The binder covered a surface of bacterial malonate decarboxylase acyl carrier protein made up of one helix and the glycine-rich loop and strand beside it. The helix began with small and nonpolar residues and became largely charged and polar toward its far end.

Target sequence: MEILNFEFTASHSPDKSALVGCVGSGDLEVLMEPSHSGKTTIQVMTSVDGSEQRWKNLFDRIFLESNTPAVHIDIHDFGATPGVVRLRLEQAFEEVQRG

Starting sequence of the 94-residue minibinder: QTLDELGIELALDMKKAAIKRFGLPGSGEAMDEAEKKLIRDMMLLVRRTREDFIDEGKSPSLKNIKRTILRTAMSFIIQFHRDYLRFVKEIYFQ

This is the structural model for those sequences.
């Protein structure tokens, strides 16, 4: 079990929190909460050792490419593929922005 | 079979499984919204799973993509149920 931390610049803070995903093989849980720091912070707790560069590459693609809201993200990973990670993050972003 | 057709197939199979497992109604506005979301999600996931295979130097066949997604099927079925309940709340309790 490793704990990884990442930080990115972000835009405005949303008003809502979101929890998506499940504890289960090949999935992850994502808790996304408003941040008022002007930044997105991410903590990953993963069961897959030595994955830091893989997470960094994935997050760079998501957060450096677009103007994302300012959130704190807690991830509990149970061996998700990058595709599943990206799906769960998109689901969480959709929920924090819904009225 | 195309990649899009695989995504739609997976979504409809998972919806059917969720209805059976959780005793959900097979129709209605909340069910229609949940279905639309699941179809969109699975169409995205099949494309991204294909990208994962290519990045890892693995064969990106539809069979391999389907097999990989089905290993996590229960999680998607559970999330569908949560999404359905959320849409019920949003539609009927505004």
């Amino acid at each position: 079990m490793e704990i990884l931390n990442f930080e990115f610049t972000a835009s405005h803070s949303p008003d809502k929190s979101a929890l998506v995903g499940c504890v289960g093989s090949g999935d992850l849980e994502v808790l996304m909460e408003p941040s008022h720091s002007g930044k997105t912070t991410i903590q990953v707790m993963t069961s897959v050792d030595g994955s830091e560069q893989r997470w960094k590459n994935l997050f760079d693609r998501i957060f450096l490419e677009s103007n994302t809201p300012a959130v704190h993200i807690d991830i509990h990973d149970f061996g998700a593929t990058p595709g599943v990670v990206r799906l769960r993050l998109e689901q969480a972003f959709e929920e924090v922005q819904r009225g | 079979q195309t990649l899009d057709e695989l995504g739609i197939e997976l979504a409809l199979d998972m919806k059917k499984a969720a209805i059976k497992r959780f005793g959900l109604p097979g129709s209605g506005e909340a069910m229609d919204e949940a279905e639309k979301k699941l179809i969109r999600d699975m169409m995205l996931l099949v494309r991204r799973t294909r990208e994962d295979f290519i990045d890892e130097g693995k064969s990106p066949s539809l069979k391999n993509i389907k097999r990989t997604i089905l290993r996590t099927a229960m999680s998607f079925i559970i999330q569908f149920h949560r999404d359905y309940l959320r849409f019920v709340k949003e539609i009927y309790f505004q």

All structures and outcomes described here reflect a computed picture of the interface, and none was measured at the bench.

The binder's second helix followed the target helix. Its D52 hydrogen-bonded to the backbone of target G83, L45 lay against target G83, V84 and L87, and D41 met target L87 and Q91, while R40 and R48 formed salt bridges with target E94 and E90, respectively. On the binder's third helix, T72, S75, I78, Q79 and R82 covered the target's G21 to D27 stretch, and F76 rested on target R88. Each trial introduced mutations into the template, meaning the best binder design up to that point.

Trial 1 combined K37E, D41R and M42K on the second helix, and the predicted effect was strongly negative. Binder D41 had touched target L87 and hydrogen-bonded to Q91, whereas K37 and M42 had only grazed the target. The variant could not be placed with confidence. Two charge reversals and a new charge near the nonpolar target L87 arrived together, so none could be blamed alone.

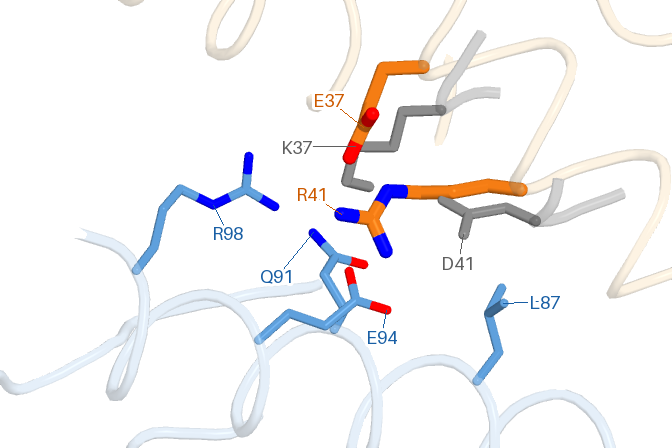
Binder mutations D41R and K37E near target L87, Q91, E94 and R98, with old side chains in gray, new ones in orange and target residues in blue. These views use one predicted model apiece and draw its polar contacts as dashes; the text follows the consensus of the predictions, so the two can differ.

Trial 2, with E29L, K36R and T72I, gave a better predicted binder. Binder positions 29 and 36 made no lasting target contact before or after. On the third helix, T72 had hydrogen-bonded to the backbone of target S25 and touched D27; isoleucine lay against target G26 instead, and binder F76 gained contact with target L87. Glycine leaves backbone exposed for a nonpolar group to cover, which made T72I a plausible cause, though it was not isolated. All three mutations entered the template.

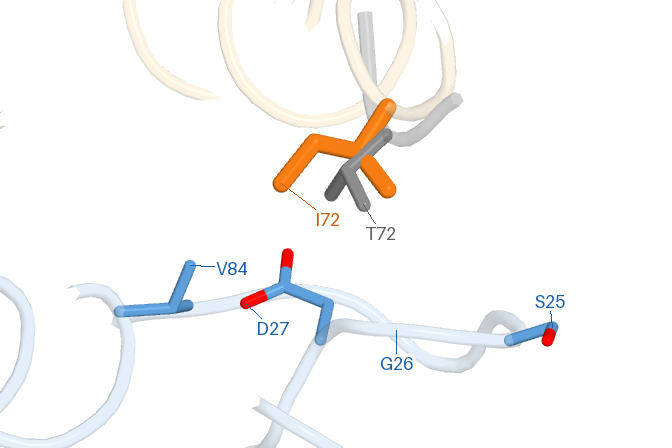
Binder mutation T72I beside target S25, G26, D27 and V84.

In trial 3, I78L on the third helix was computed to be about neutral. Both isomers rested against target C22, suggesting that this contact tolerated a change in branching. Elsewhere, binder E56 gained a salt bridge to target R54, and binder S75 lost touch with target C22. The template kept I78.

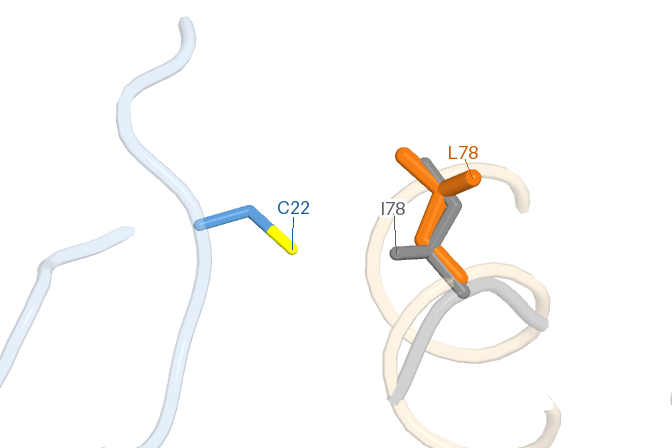
Binder mutation I78L next to target C22.

Trial 4 introduced F76W on the same helix and produced a poorer predicted binder. Phenylalanine had lain against target L87 and R88. Tryptophan kept both and reached target Q91, while binder L44 gained contact with target L87. These added contacts did not explain the decline, although the larger ring may have fitted the space less comfortably.

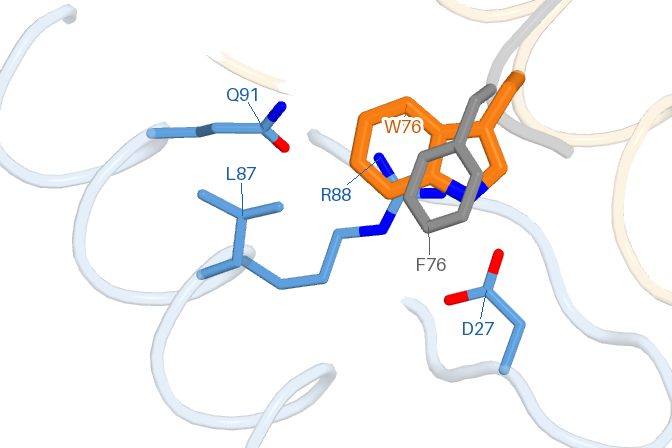
Binder mutation F76W among target D27, L87, R88 and Q91.

D41A and D52F, paired in trial 5, were computed to be highly unfavorable. In the template, D41 had hydrogen-bonded to target Q91, and D52 to target T81 and the backbone of G83. Neither new side chain could make such bonds, and no reliable arrangement of the complex emerged. Aspartate suits the start of a helix, where backbone NH groups lack partners, so losing D52 may have been especially costly.

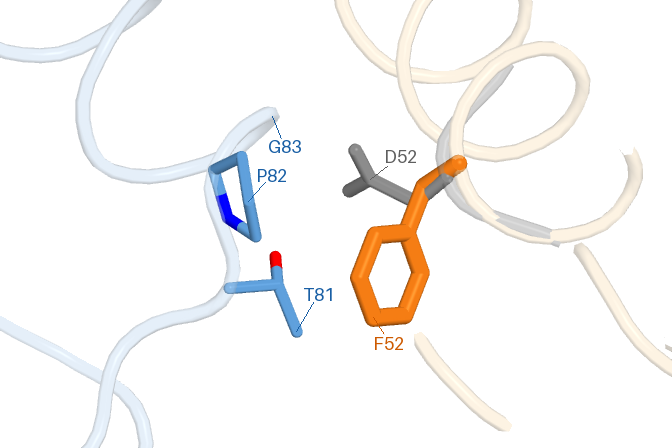
Binder mutation D52F near target T81, P82 and G83, with the variant laid onto the template's pose.

Trial 6 made L44N and L45V on the second helix, with a negative predicted effect. Binder position 44 only brushed target E90 in either form. Valine at 45 retained the contacts with target V84 and L87, but binder F76 lost its contact with target R88. The shorter valine may have filled the nonpolar patch less fully, though the asparagine could also have contributed.

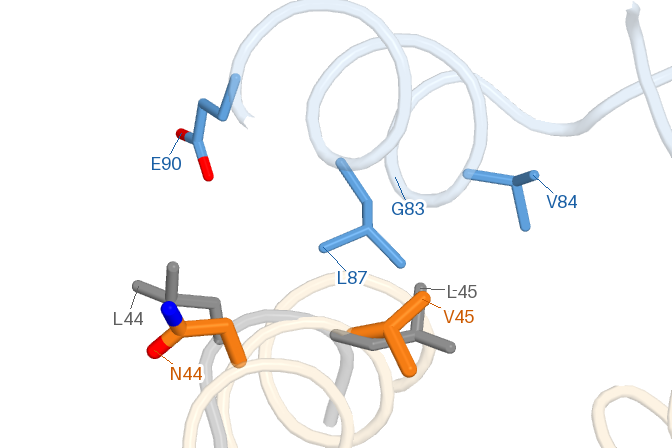
Binder mutations L45V and L44N facing target G83, V84, L87 and E90.

Trial 7 brought together K37A, D41T and D55A and yielded a much poorer predicted binder. Binder K37 had been at the margin of target Q91 and E94, and D55 at the margin of target R61; only D41 had made firm contacts, with target L87 and Q91. The variant's placement was uncertain. Suspicion again fell on position 41, although the accompanying mutations prevented a clean assignment.

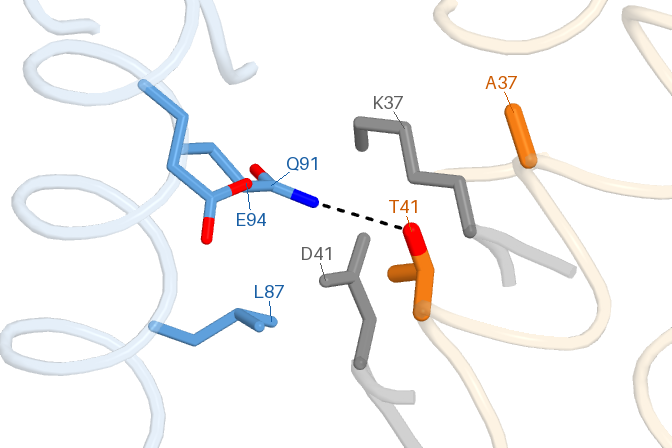
Binder mutations D41T and K37A beside target L87, Q91 and E94.

The mutations of trial 8, D41F, Q79H and R86N, were computed to be unfavorable. Binder F41 spread across target L87, E90, Q91 and E94 but gave up the hydrogen bond to Q91. Histidine at 79 preserved glutamine's bond to the backbone of target G21, while replacing binder R86 removed a salt bridge to target E95. Wider packing apparently did not repay the lost polar interactions, though neighboring contacts also rearranged.

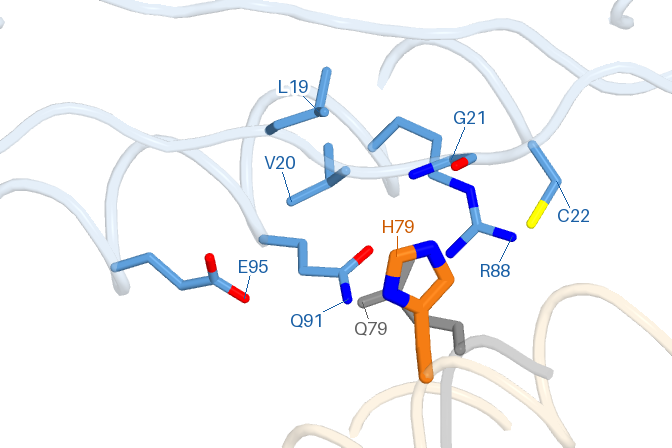
Binder mutation Q79H with target L19 to C22, R88, Q91 and E95.

Trial 9 paired L44K with Q79D, and the predicted effect was positive. Where leucine had scarcely reached the target, binder K44 lay along target L87 and formed a salt bridge with E94, a double role suited to lysine's hydrocarbon stem and charged tip. Binder D79 exchanged glutamine's contacts with target V20 and G21 for a salt bridge to target R88. Either new charge pair could have supplied the gain, and both mutations were carried into the template.

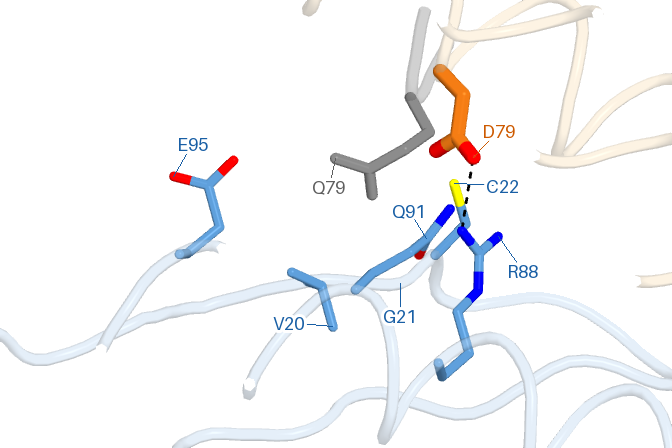
Binder mutation Q79D with target V20 to C22, R88, Q91 and E95.

In trial 10, L45W and F76T made a far poorer predicted binder. Binder L45 had covered target V84 and L87, and F76 had met that same leucine from the other helix. With one enlarged and the other made small and polar, no dependable binding position was found. Crowding at 45, lost cover at 76, or both may have disrupted the nonpolar center.

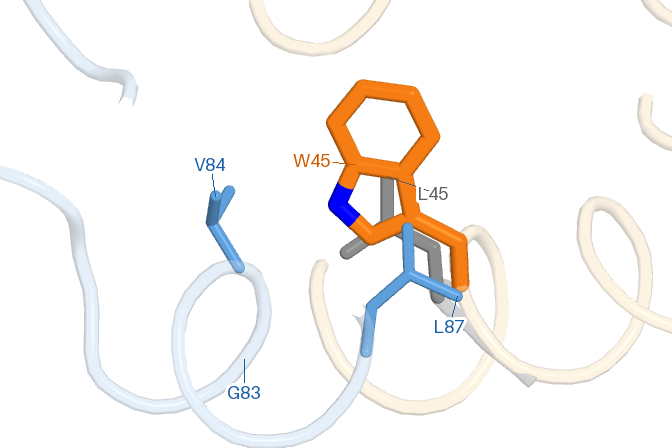
Binder mutation L45W at target G83, V84 and L87.

For R40H, E51R and D79G in trial 11, the predicted effect was sharply negative. The salt bridges from binder R40 to target E94 and from binder D79 to target R88 disappeared, while position 51 had no stable contact in either form. The binder shifted, losing packing against target L87 and C22. The two bridges may have helped hold it in register, and glycine may also have weakened the third helix.

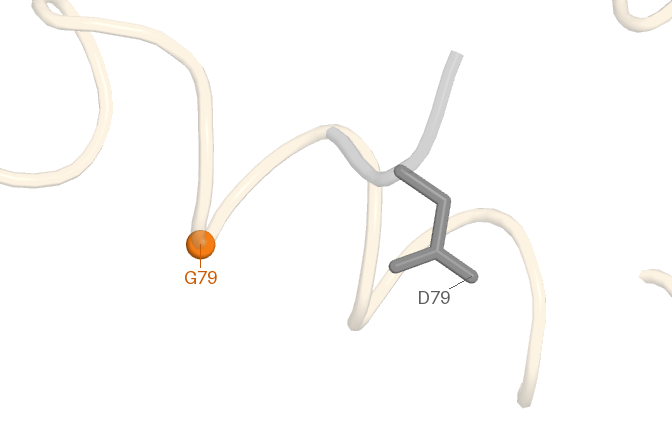
Binder mutation D79G, with the old binder laid onto the new pose and no target residue near enough to draw.

Trial 12 tested D79W alone, which was computed to be very unfavorable. Tryptophan lay against target L19, V20 and G21 and hydrogen-bonded to the G21 backbone, but the salt bridge to target R88 was gone. Despite new polar contacts elsewhere, binder D55, I78 and R82 also lost their links to target R61, C22 and G21. A compact acid seemed to suit this site much better than a bulky ring.

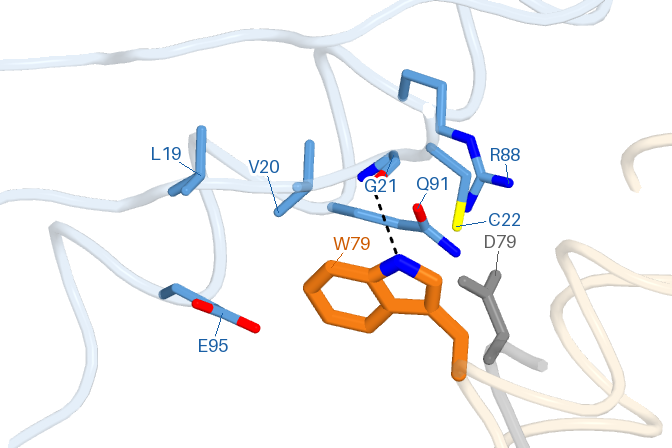
Binder mutation D79W near target L19 to C22, R88, Q91 and E95.

Trial 13, combining I54K and D79S, gave a poorer predicted binder. Binder position 54 had no persistent target contact with either side chain. Serine at 79 still reached target R88, but through a hydrogen bond in place of the salt bridge. The decline was milder than in the glycine and tryptophan variants, consistent with a neutral hydroxyl partly substituting for the carboxylate.

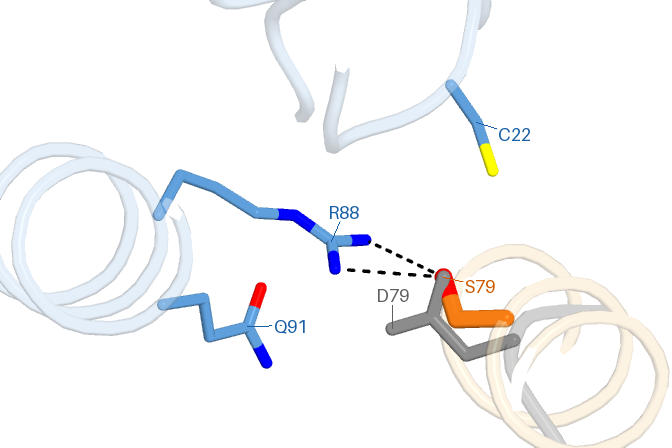
Binder mutation D79S beside target C22, R88 and Q91.

D52T and D55K followed in trial 14, with a large negative predicted effect. Binder D52 had touched target P82 and bonded to the G83 backbone, and D55 in this template had formed a salt bridge with target R61. The variant had no trustworthy placement. Threonine probably capped the target helix less well, and lysine would have brought a positive charge toward the arginine.

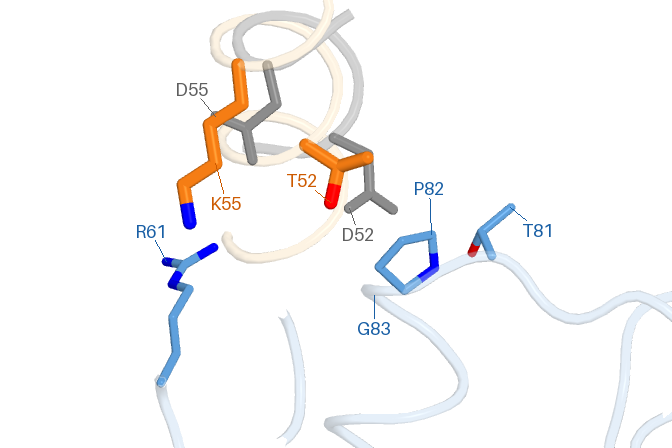
Binder mutations D52T and D55K near target R61, T81, P82 and G83, with the variant superposed on the template's pose.

With F76I, trial 15 produced a much poorer predicted binder. Phenylalanine had reached target L87, whereas the shorter, branched isoleucine made no consistent contact. Nonpolar character alone was evidently insufficient. Taken with the tryptophan result, this suggested that binder position 76 called for the particular reach and shape of a phenyl ring.

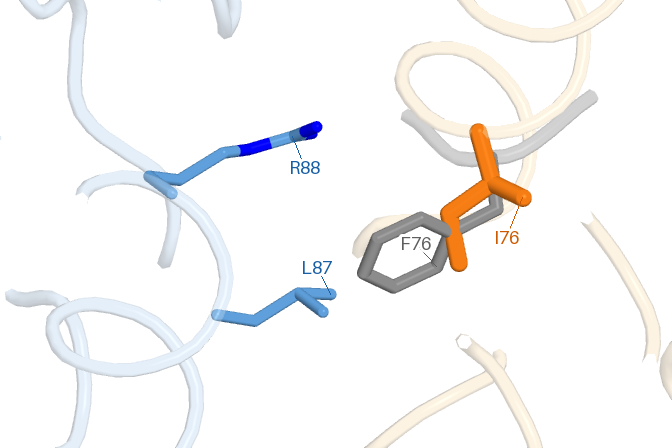
Binder mutation F76I opposite target L87 and R88.

In trial 16, D52M was computed to be strongly unfavorable. Methionine lay against target T81 and P82, and binder L45 gained contact with target G83, but the hydrogen bond to the G83 backbone was lost. This single mutation gave the clearest evidence that the start of the target helix favored a good hydrogen-bond acceptor over nonpolar packing.

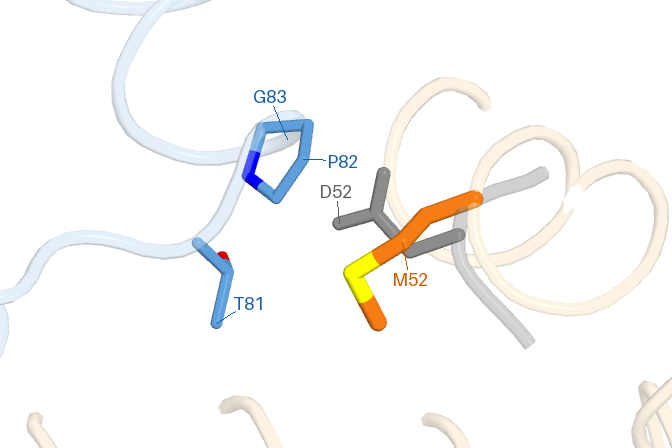
Binder mutation D52M at target T81, P82 and G83.

Trial 17 joined R40H, D52I and S75F, and the predicted effect was severely negative. Binder R40 had paired with target E94, D52 had bonded to target G83, and S75 had sat against target C22 while bonding to D27. The complex could no longer be modelled with confidence. A phenyl ring may have been too large for the serine's niche, but the loss of D52 could have sufficed.

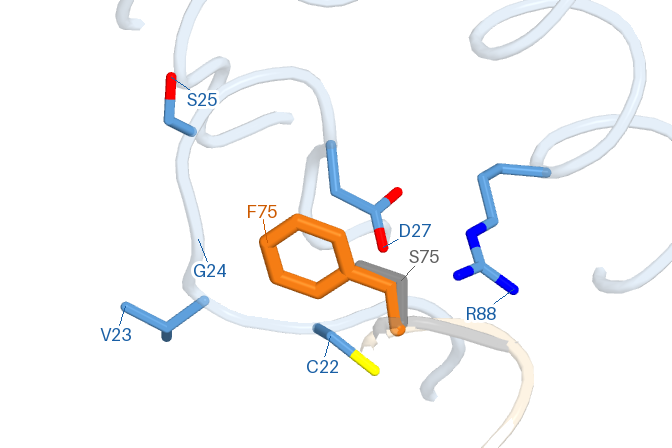
Binder mutation S75F near target C22 to S25, D27 and R88, with the variant overlaid on the template's pose.

The K44R and L45E variant of trial 18 was a far poorer predicted binder. Both original residues had touched target L87, with K44 also bridging to target E94 and L45 covering target V84. No convincing placement remained. Since arginine preserved the charge at 44, the likelier cause was a carboxylate set against the nonpolar patch, where it would shed water without gaining a partner.

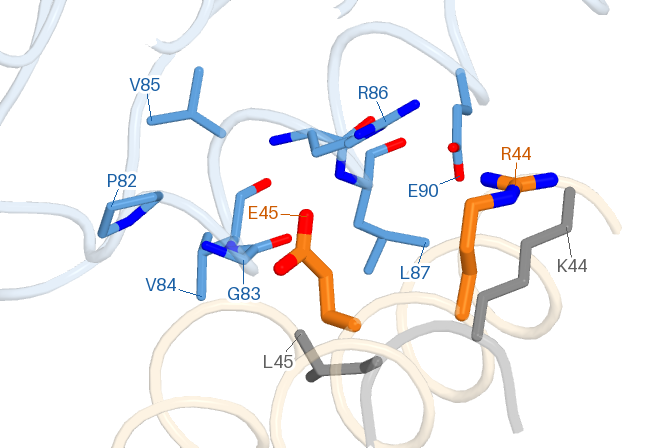
Binder mutations K44R and L45E along target P82 to L87 and E90, with the variant laid onto the template's pose.

Trial 19 introduced R48F on the second helix and gave a far better predicted binder. Arginine had formed a salt bridge with target E90 but had also lain close to the like charge of target R86. Phenylalanine settled against target G83, R86, L87 and E90, and new salt bridges linked binder K44 to target E90 and binder E51 to target R86. The ring probably filled the space above the glycine while relieving repulsion and letting its neighbors pair with the surrounding charges. R48F joined the template.

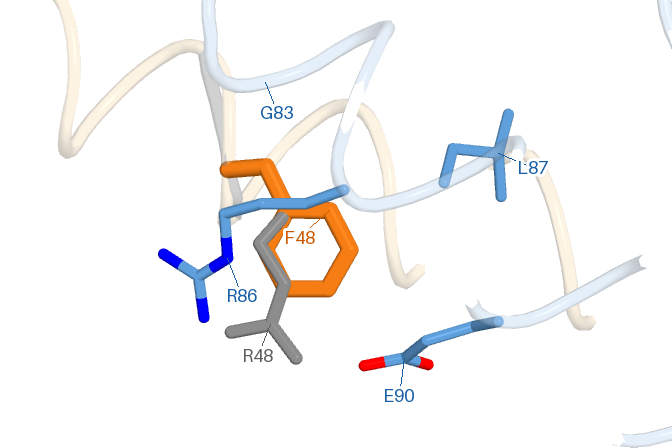
Binder mutation R48F among target G83, R86, L87 and E90.

The best design overall carried E29L, K36R, L44K, R48F, T72I and Q79D. It was a far better predicted binder than the starting design, and its interface was modelled with confidence.

Final sequence: QTLDELGIELALDMKKAAIKRFGLPGSGLAMDEAERKLIRDMMKLVRFTREDFIDEGKSPSLKNIKRTILRIAMSFIIDFHRDYLRFVKEIYFQ

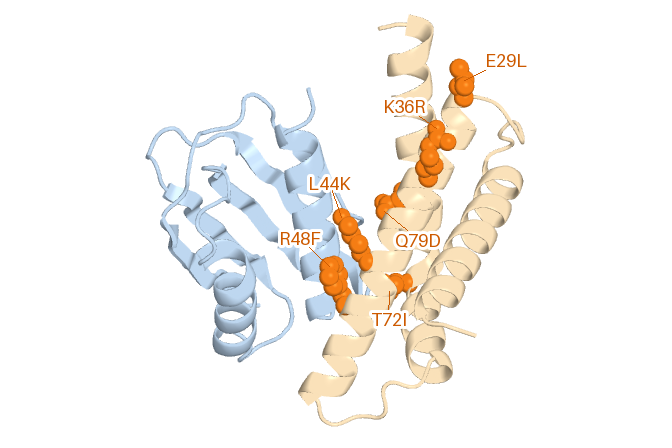
The whole final complex, with the target in pale blue, the binder in pale orange and side chains that differ from the start as orange spheres.

The predictions favored a closely fitted nonpolar center over target G83, V84 and L87, supplied by binder L45, F48 and F76, with I72 extending it toward target G26. Single mutations supported phenylalanine at both 48 and 76, while the evidence for 45 and 72 came from combinations. At binder position 78, against target C22, isoleucine and leucine served about equally.

Around that center, they favored specific polar partners, most clearly binder D52 at the start of the target helix and binder D79 opposite target R88. The best design also set binder R40 and K44 against the target's acidic E90 and E94 patch, and binder E51 and D55 against target R86 and R61. Binder D41 and S75 supplied hydrogen bonds to target Q91 and D27, though neither was varied alone.

The predictions disfavored replacing the aspartates at binder positions 52 and 79 and putting a larger or smaller residue at 76. Combinations that removed binder D41, or changed the size or charge of L45, also fared poorly. Extra packing was no guarantee of better predicted binding: an aromatic ring helped where it replaced a charge lying beside a like charge, whereas bulky nonpolar groups hurt where they displaced a well-matched aspartate.